Interviewer: What surface of the target does this antibody Fv cover?

Designer: It lies across the strands of CcmK2, a carboxysome shell protein from Synechocystis, and reaches the neighbouring loops. The surface mixes hydrophobic side chains with charged ones and accessible backbone.

Interviewer: The target sequence is: SIAVGMIETRGFPAVVEAADSMVKAARVTLVGYEKIGSGRVTVIVRGDVSEVQASVSAGIEAANRVNGGEVLSTHIIARPHENLEYVLPIRYTEEVEQFRTY

The starting antibody is: VH: EVQLVESGGGLVQPGGSLRLSCAASGFDFSISPMNWVRQAPGKGLEWVGEIYPSAKGGTTHYAESVKGRFTISRDDSKNSLYLQMNSLKTEDTAVYYCARLGLFHEVEGGKLKPVSPWGQGTTVTVSS VL: DIVMTQTPLSLSVTPGQPASISCKSSQSLLDVDGDNDLNWVLQKPGQSPQRLIYEASNRDSGVPDRFSGSGSGTDFTLKISRVEAEDVGVYYCMQTYELYTFGQGTKLEIK

This is the structural model for those sequences.
Amino acid sequence: SIAVGMIETRGFPAVVEAADSMVKAARVTLVGYEKIGSGRVTVIVRGDVSEVQASVSAGIEAANRVNGGEVLSTHIIARPHENLEYVLPIRYTEEVEQFRTY
Amino acid sequence: EVQLVESGGGLVQPGGSLRLSCAASGFDFSISPMNWVRQAPGKGLEWVGEIYPSAKGGTTHYAESVKGRFTISRDDSKNSLYLQMNSLKTEDTAVYYCARLGLFHEVEGGKLKPVSPWGQGTTVTVSS
Amino acid sequence: DIVMTQTPLSLSVTPGQPASISCKSSQSLLDVDGDNDLNWVLQKPGQSPQRLIYEASNRDSGVPDRFSGSGSGTDFTLKISRVEAEDVGVYYCMQTYELYTFGQGTKLEIK
């Protein structure tokens, strides 16, 4: 089971701090990030549900330590759809696998 | 390979309804905001609406021209995006595309890579 | 709502010559990170649209370096340093600051 964790911030600085803390605090893989208008940025990680929960908690704390940082939303999907791995274009290539162990 | 494939287009009378589908593959649909964009014959592109992932509350936004008549939905278990079009008008005649318009950077080969797929489109004709 | 205005609406160019397309927005597209929330999209004949430039000046993967975007705030430009036959199509600017809005499109043809 690959859970999904998301933290959305206003601006890149807070989301970068969140992402750094998320991957350091738990065994999660950085999937990527998405920016939508007016500087709303979401970082996305995947891992086992307990690792994602720990990761998101650490990420929120890190984002909140950034001057001017603002966490807009957070989300954890404990059991996403079963075929997600089959639809990812990279399908956890060797390079992505190394990030999963990080 | 990243693919978006629309279906469900056809001929419908004014005042009628039609439901479009978009099947997604090759990317993580469940975390992706998704969009509908249309193009009337011989005209430019017009944004129709957006739906956020269910994890972000499934929030929808619509262009003023379709608000109240069109409804966007998604089924993450089927990697599918839908557009329910009601009270259709002749000016709704267009090719309808599904697309991911947000600036997404996906990890690939140890690097972040921008991804912005569009489907091939499905044609809706509203005519009496 | 943000209005996007493109000029010219049509452009006929001899192969090898430069082309320039202007896009103006009704309000600033500069976001809190200092990025301009504007993309350029190309629709080649008979094909679906595809993004060329994101955040005003960044080329998407696989886009030749003869394409360049510039500008900030409300005024943006797409330039093609040497037009090739494969560049024919309709070019749209698209704001991404608040939801999405396209310009009217600029049709590029080969003379």

How should we read the comparisons?

Designer: All structures and shifts in binding are computed, with none measured. Each mutant is built on the best design so far, the incumbent, and compared with it. Numbering is sequential along each chain. Antibody residues carry VH or VL, and unlabelled residues are the target's.

Interviewer: What happens with VH G26→M + VH F27→Y + VH K56→L?

Designer: It ranks about level with the start. In CDR-H2, VH K56 lies against M6, T42 and H75 and forms a salt bridge with E8; leucine keeps only H75. VH M26 trades a backbone hydrogen bond with V87 for contact with R91, while VH Y27 stays peripheral. A new bridge from VH E108 to R91 may offset the losses.

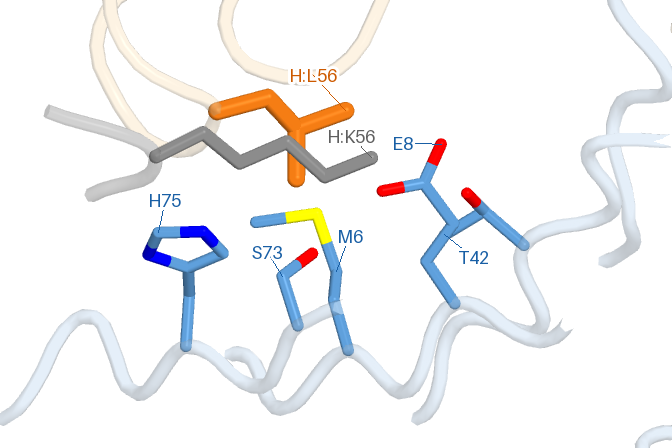
VH K56→L near M6, E8, T42 and H75, with the old side chain gray, the new one orange and target residues blue. The close-ups each come from a single predicted structure, whose polar contacts are dashed; the text follows the consensus of the predictions, so the two can differ.

Interviewer: And VH D28→S + VH Y52→R + VH H105→L?

Designer: Predicted affinity is essentially unchanged. VH S28 gives up a salt bridge with R46. VH R52 leaves I36 to pair with E8, but sits near the like charge of R40, which may cancel the benefit. VH L105 loses histidine's side-chain contacts with Y33 while retaining the backbone bond.

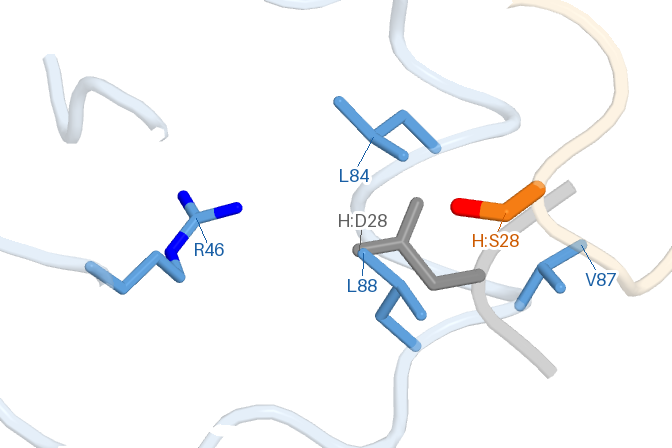
VH D28→S, shown with R46 and L88.

Interviewer: How about VH K56→M + VL D37→E?

Designer: The ranking holds steady. Methionine preserves contact with M6 and T42 without the E8 bridge. VL E37 swaps a hydrogen bond to the S38 backbone for a salt bridge with K35. The antibody shifts, however, and VH V107 loses its backbone bond with V31, so gains and losses may balance.

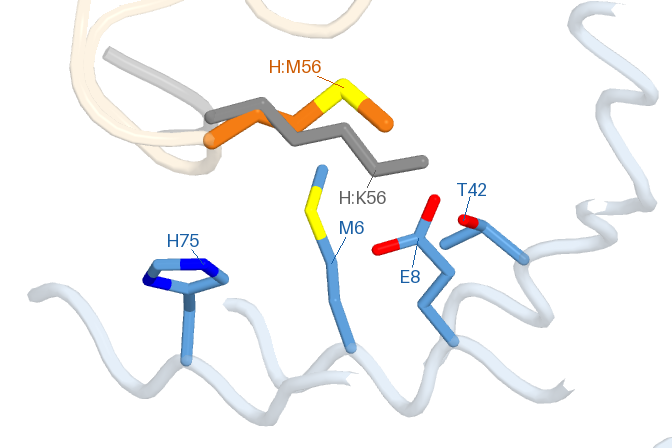
VH K56→M among M6, E8, T42 and H75.

Interviewer: What does VH D28→V + VH I31→Y + VH H105→F do?

Designer: It ranks much like the start. In an altered pose, VH Y31 extends beyond M6 and I44 to neighbours including V4 and I77. VH V28 leaves R46 for E82 and L84, and VH F105 leaves Y33 for the region around P89. The interface seems rearranged without net benefit.

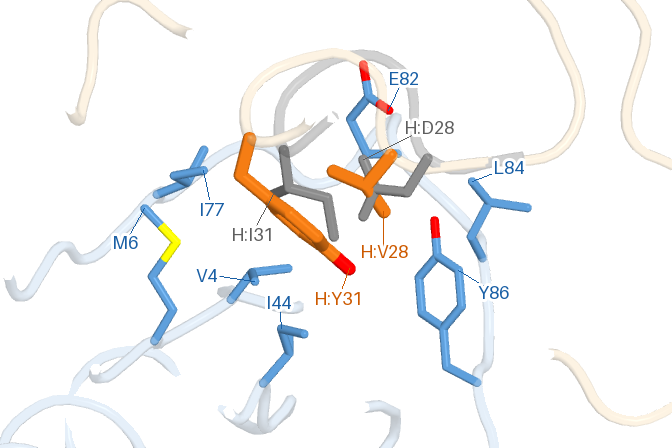
VH I31→Y + VH D28→V near M6, I44 and L84, with the old binder laid onto the new pose.

Interviewer: And VH I31→V + VH K56→M?

Designer: This pair is predicted to impair binding. VH V31 keeps M6 but exchanges I44 for H75, and VH M56 rests against E8 and S73 with no charge to complement the glutamate. As the pose moves, VH D28 loses its R46 bridge and VH Y52 loses I36, which plausibly contributes.

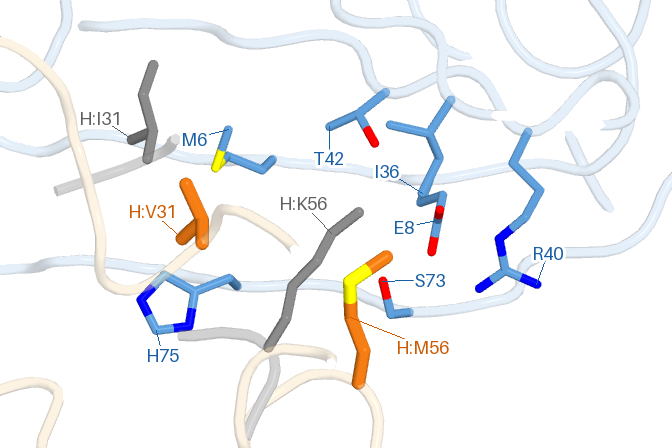
VH K56→M + VH I31→V, with M6, E8, S73 and H75.

Interviewer: What about VH V107→Y + VH E108→V + VH L112→V, in CDR-H3?

Designer: No real difference is predicted, although the pose moves. VH Y107 retains L30 and the backbone bond with V31, adding G32 and Y33. VH V112 still meets Y33, and VH position 108 has no steady partner either way.

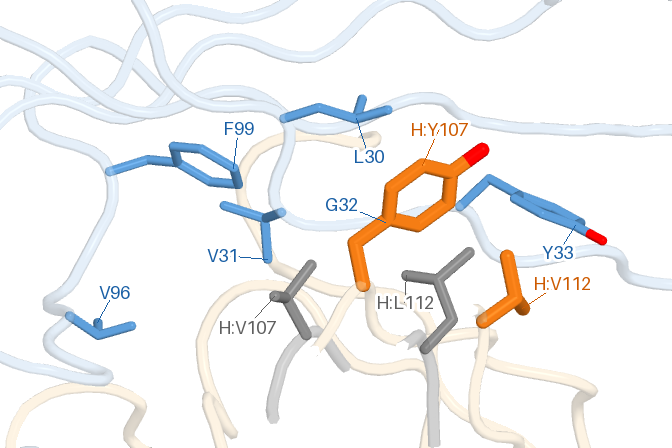
VH V107→Y + VH L112→V beside L30, V31 and Y33.

Interviewer: How does VH I31→V + VH K56→M + VH H105→L fare?

Designer: It ranks better and becomes the incumbent. The antibody resettles with VH V31 against V4 and I44, and VH M56 against M6, without lysine's polar contacts. VH L105 keeps the backbone bond with Y33 while its side chain moves to F12, a good hydrophobic match. The other two changes ranked worse without it, so leucine makes the difference here. Its earlier mutant was neutral, which suggests the benefit depends on the combination.

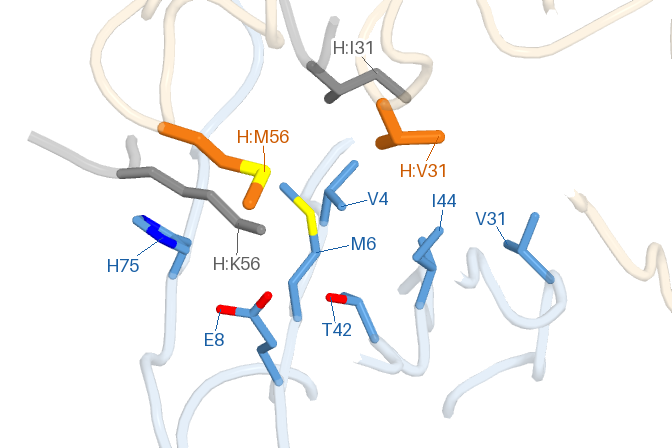
VH I31→V + VH K56→M, with V4, M6 and I44.

Interviewer: From there, what does VH P33→S + VL V32→I give?

Designer: Much the same predicted affinity. VH P33 simply rests against E34, whereas serine hydrogen-bonds to it through both backbone and side chain. But VH R100 loses its E34 salt bridge, perhaps an even trade. VL I32 moves from G39 to R10 in a shifted pose.

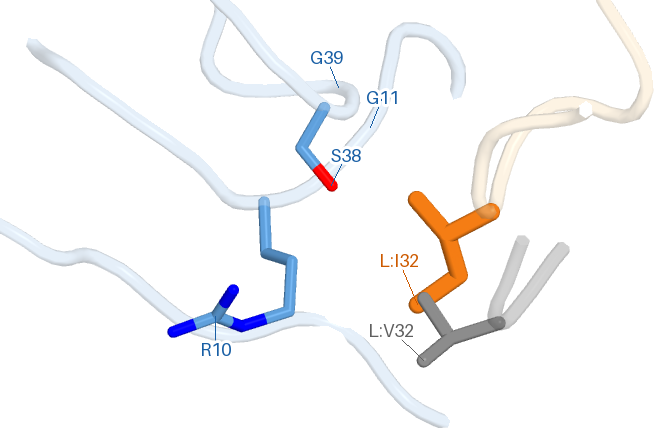
VL V32→I near R10 and G39.

Interviewer: And VH S32→G + VH P33→S + VL V32→I?

Designer: That also ties with the incumbent. VH G32 only grazes E34, where the serine it replaces had no steady contact. Again VH S33 bonds to E34 as the VH R100 bridge disappears, and VL I32 reaches R10.

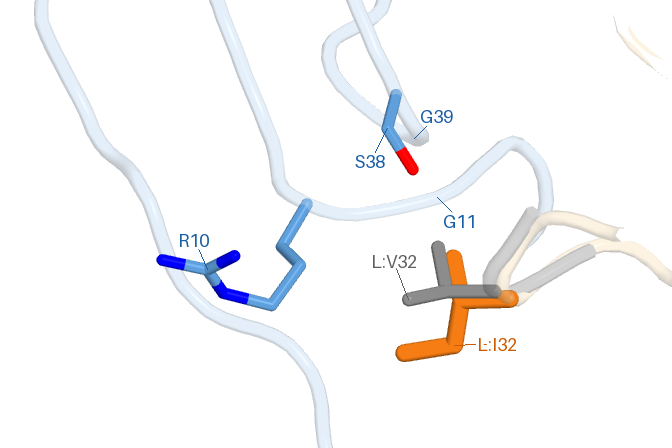
VL V32→I, with R10, G11, S38 and G39.

Interviewer: What about VH P33→S + VH G102→S + VL D37→E?

Designer: Predicted affinity is far higher, and all three carry forward. The pose shifts, and both serines hydrogen-bond to E34, which proline and glycine did not, while the VH R100 bridge goes. VL E37 gives up aspartate's bond to S38, keeps the K35 bridge and also lies against that lysine. Small hydroxyl groups around a carboxylate, plus a longer acid beside lysine, could explain the gain. Only VH S102 is absent from earlier neutral mutants, but none isolates its effect.

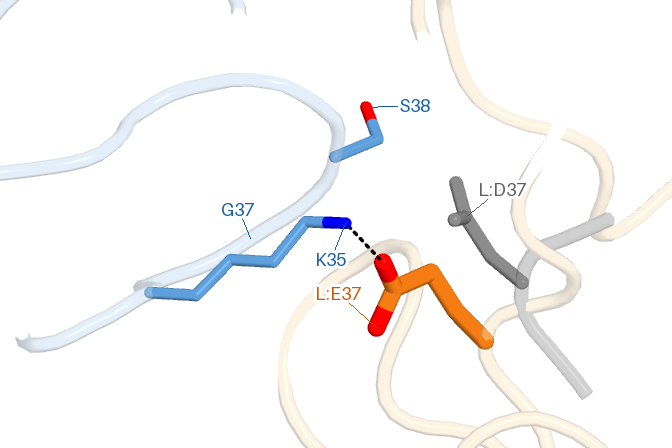
VL D37→E beside K35, G37 and S38.

Interviewer: How does VH E106→Q + VH V107→T compare?

Designer: It ranks worse. Threonine keeps the backbone bond with V31 and adds a hydrogen bond to the L30 backbone, but loses valine's hydrophobic fit against both. That patch probably prefers a nonpolar partner. VH position 106 stays marginal, though removing its charge could matter too.

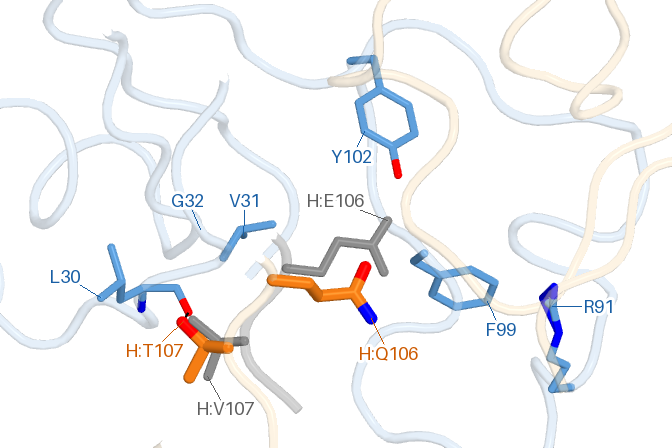
VH V107→T + VH E106→Q near L30, V31 and G32.

Interviewer: And VH V31→F + VH E106→Q + VL D31→S?

Designer: Predicted affinity is far lower. VL S31 forfeits aspartate's salt bridge with K35 and its contact with S38, although VL D33 picks up a K35 bridge. VH F31 keeps V4 and I44, but both it and VH M56 lose M6. VH Q106 remains at the fringe. Either the lost charge or the added bulk could be responsible.

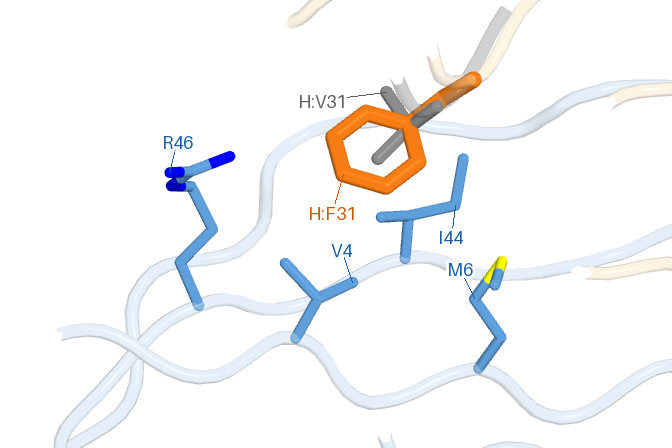
VH V31→F among V4, M6, I44 and R46.

Interviewer: What comes of VH E106→D + VL E37→N?

Designer: It is predicted to impair binding. VL N37 bonds to the S38 backbone in place of pairing with K35, so losing that charge pair is a likely cost. VH D106 also loses its faint contact with V31 and G32, and VH V107 its backbone bond with V31, so the cause may be shared.

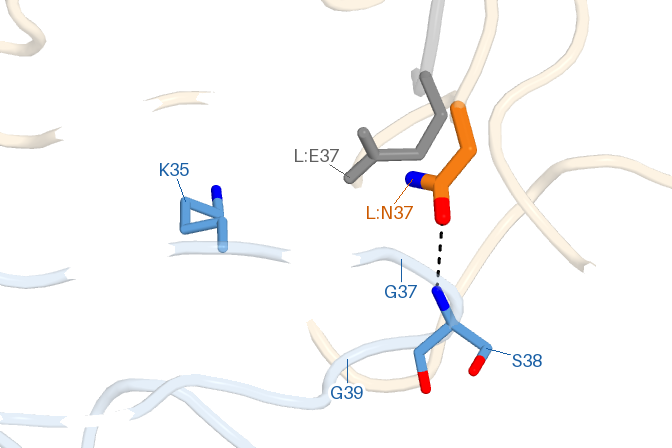
VL E37→N, shown with K35 and S38.

Interviewer: What about VH L103→W + VH E108→Y + VL Y97→L?

Designer: It ranks alongside the incumbent. VH W103 keeps leucine's backbone bond and contact with K35 and spreads over F12, Y33 and E34. Against that, VL L97 loses the backbone bond and close contact with S38. VH Y108, formerly without a partner, merely brushes L88 and R91. The effects may cancel.

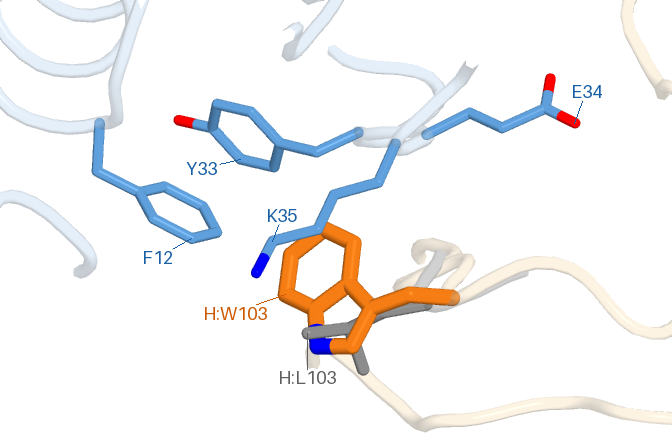
VH L103→W beside F12, Y33, E34 and K35.

Interviewer: And VH S102→I + VH V107→L + VH V115→Q?

Designer: This mutant ranks far worse. VH I102 still touches E34 but cannot supply serine's hydrogen bond, and a greasy group against a carboxylate is a plausible cause. VH L107 retains L30 and the V31 backbone bond while reaching Y86 and L88. VH position 115 has no steady contact either way. Neither of those changes can be excluded.

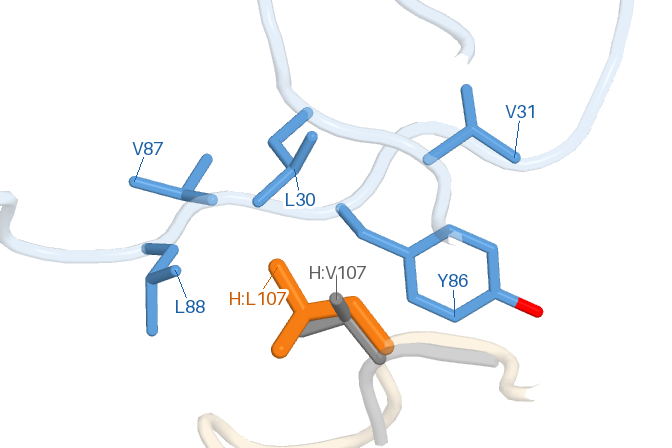
VH V107→L near L30, V31, Y86 and L88, with the old binder laid onto the new pose.

Interviewer: How does VH D28→S + VH S32→G do?

Designer: It is predicted to improve binding and becomes the incumbent. The contacts don't explain why. VH S28 loses the R46 salt bridge and only skims V31, VH S30 loses its hydrogen bond to R46, and VH position 32 hardly meets E34 before or after.

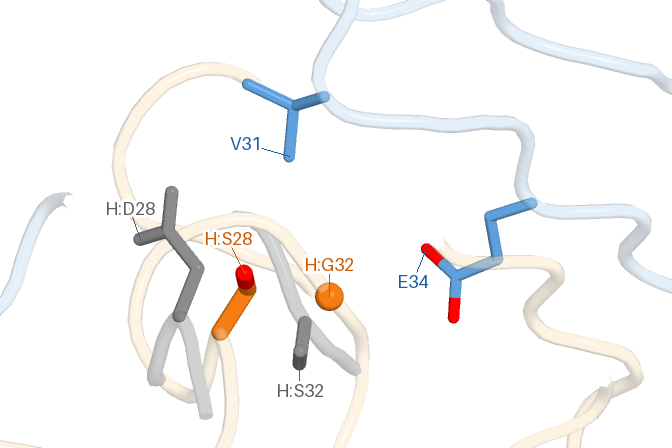
VH D28→S + VH S32→G near V31 and E34, with the old binder laid onto the new pose.

Interviewer: What about VH S116→A + VL V32→I?

Designer: Predicted affinity stays about where it is. VL I32 turns valine's glancing contacts with R10 and G39 into closer ones, with no evident reward. VH position 116 has no steady target partner in either form.

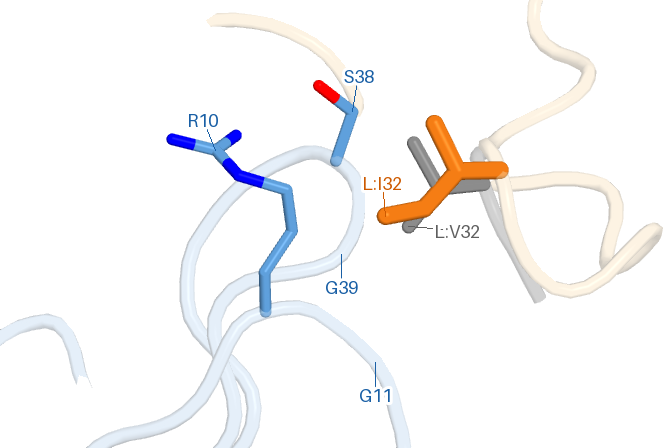
VL V32→I alongside R10 and G39.

Interviewer: And VH S54→T + VH E108→R?

Designer: It ranks neither better nor worse. Neither position engages the target steadily before or after, which probably explains why even a charge reversal is tolerated.

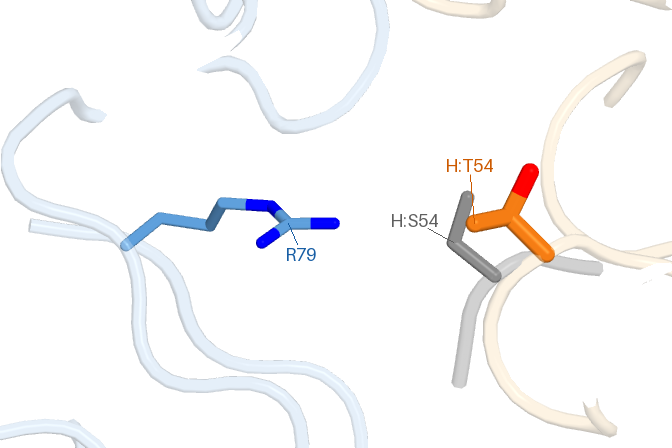
VH S54→T, shown with R79.

Interviewer: What does VH P53→A + VL V32→I + VL L99→G do?

Designer: Binding is predicted to stay about the same. VH position 53 exchanges a faint contact with E34 for one with M6, VL I32 again settles against R10, and VL position 99 remains without a steady contact.

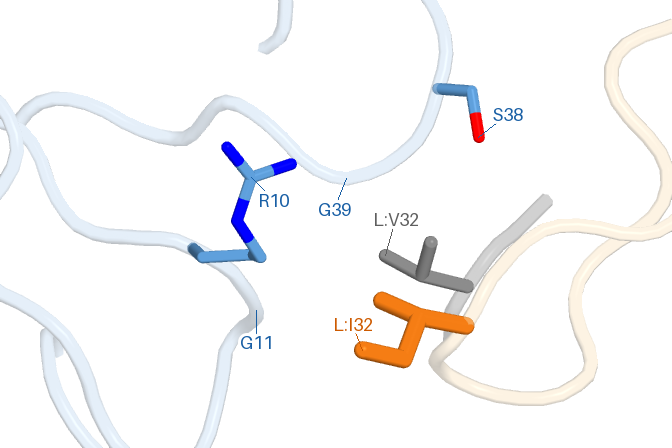
VL V32→I near R10, G11, S38 and G39.

Interviewer: Which design is best overall?

Designer: The incumbent, carrying VH D28→S + VH I31→V + VH S32→G + VH P33→S + VH K56→M + VH G102→S + VH H105→L + VL D37→E. It ranks far better than the start, and its interface is predicted with confidence.

Its sequence is: VH: EVQLVESGGGLVQPGGSLRLSCAASGFSFSVGSMNWVRQAPGKGLEWVGEIYPSAMGGTTHYAESVKGRFTISRDDSKNSLYLQMNSLKTEDTAVYYCARLSLFLEVEGGKLKPVSPWGQGTTVTVSS VL: DIVMTQTPLSLSVTPGQPASISCKSSQSLLDVDGDNELNWVLQKPGQSPQRLIYEASNRDSGVPDRFSGSGSGTDFTLKISRVEAEDVGVYYCMQTYELYTFGQGTKLEIK

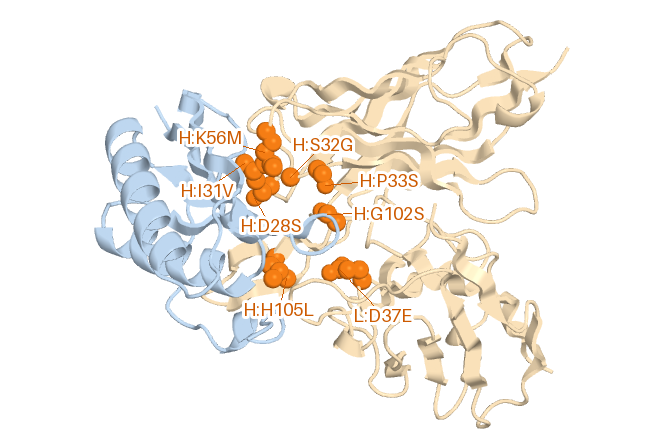
The whole final complex, with the target pale blue, the binder pale orange and side chains that differ from the start as orange spheres.

Interviewer: So what does this target want from a binder?

Designer: The predictions favor matching its adjacent charges, E34 and K35. Small hydrogen-bond donors at VH 33 and VH 102 suit E34, while VL D31, VL D35, VL E37 and VL E55 surround K35 with acids.

They also favor keeping the backbone pairing of VH L103, VH L105 and VH V107 with K35, Y33 and V31 respectively. Moderately sized nonpolar side chains suit the hydrophobic surface: VH V31 against V4, M6 and I44, and VH M56 against M6 and H75, a pair favored in combination with VH L105. VH V107 covers L30 and V31.

The things to avoid, inferred from mutants with several changes, are removing acids near K35, putting a bulky hydrophobe at VH 102 and making VH 107 a small polar residue. Larger aromatics at VH 31, extra contact at VL 32 and substitutions at VH 108 show no predicted gain in the combinations tried.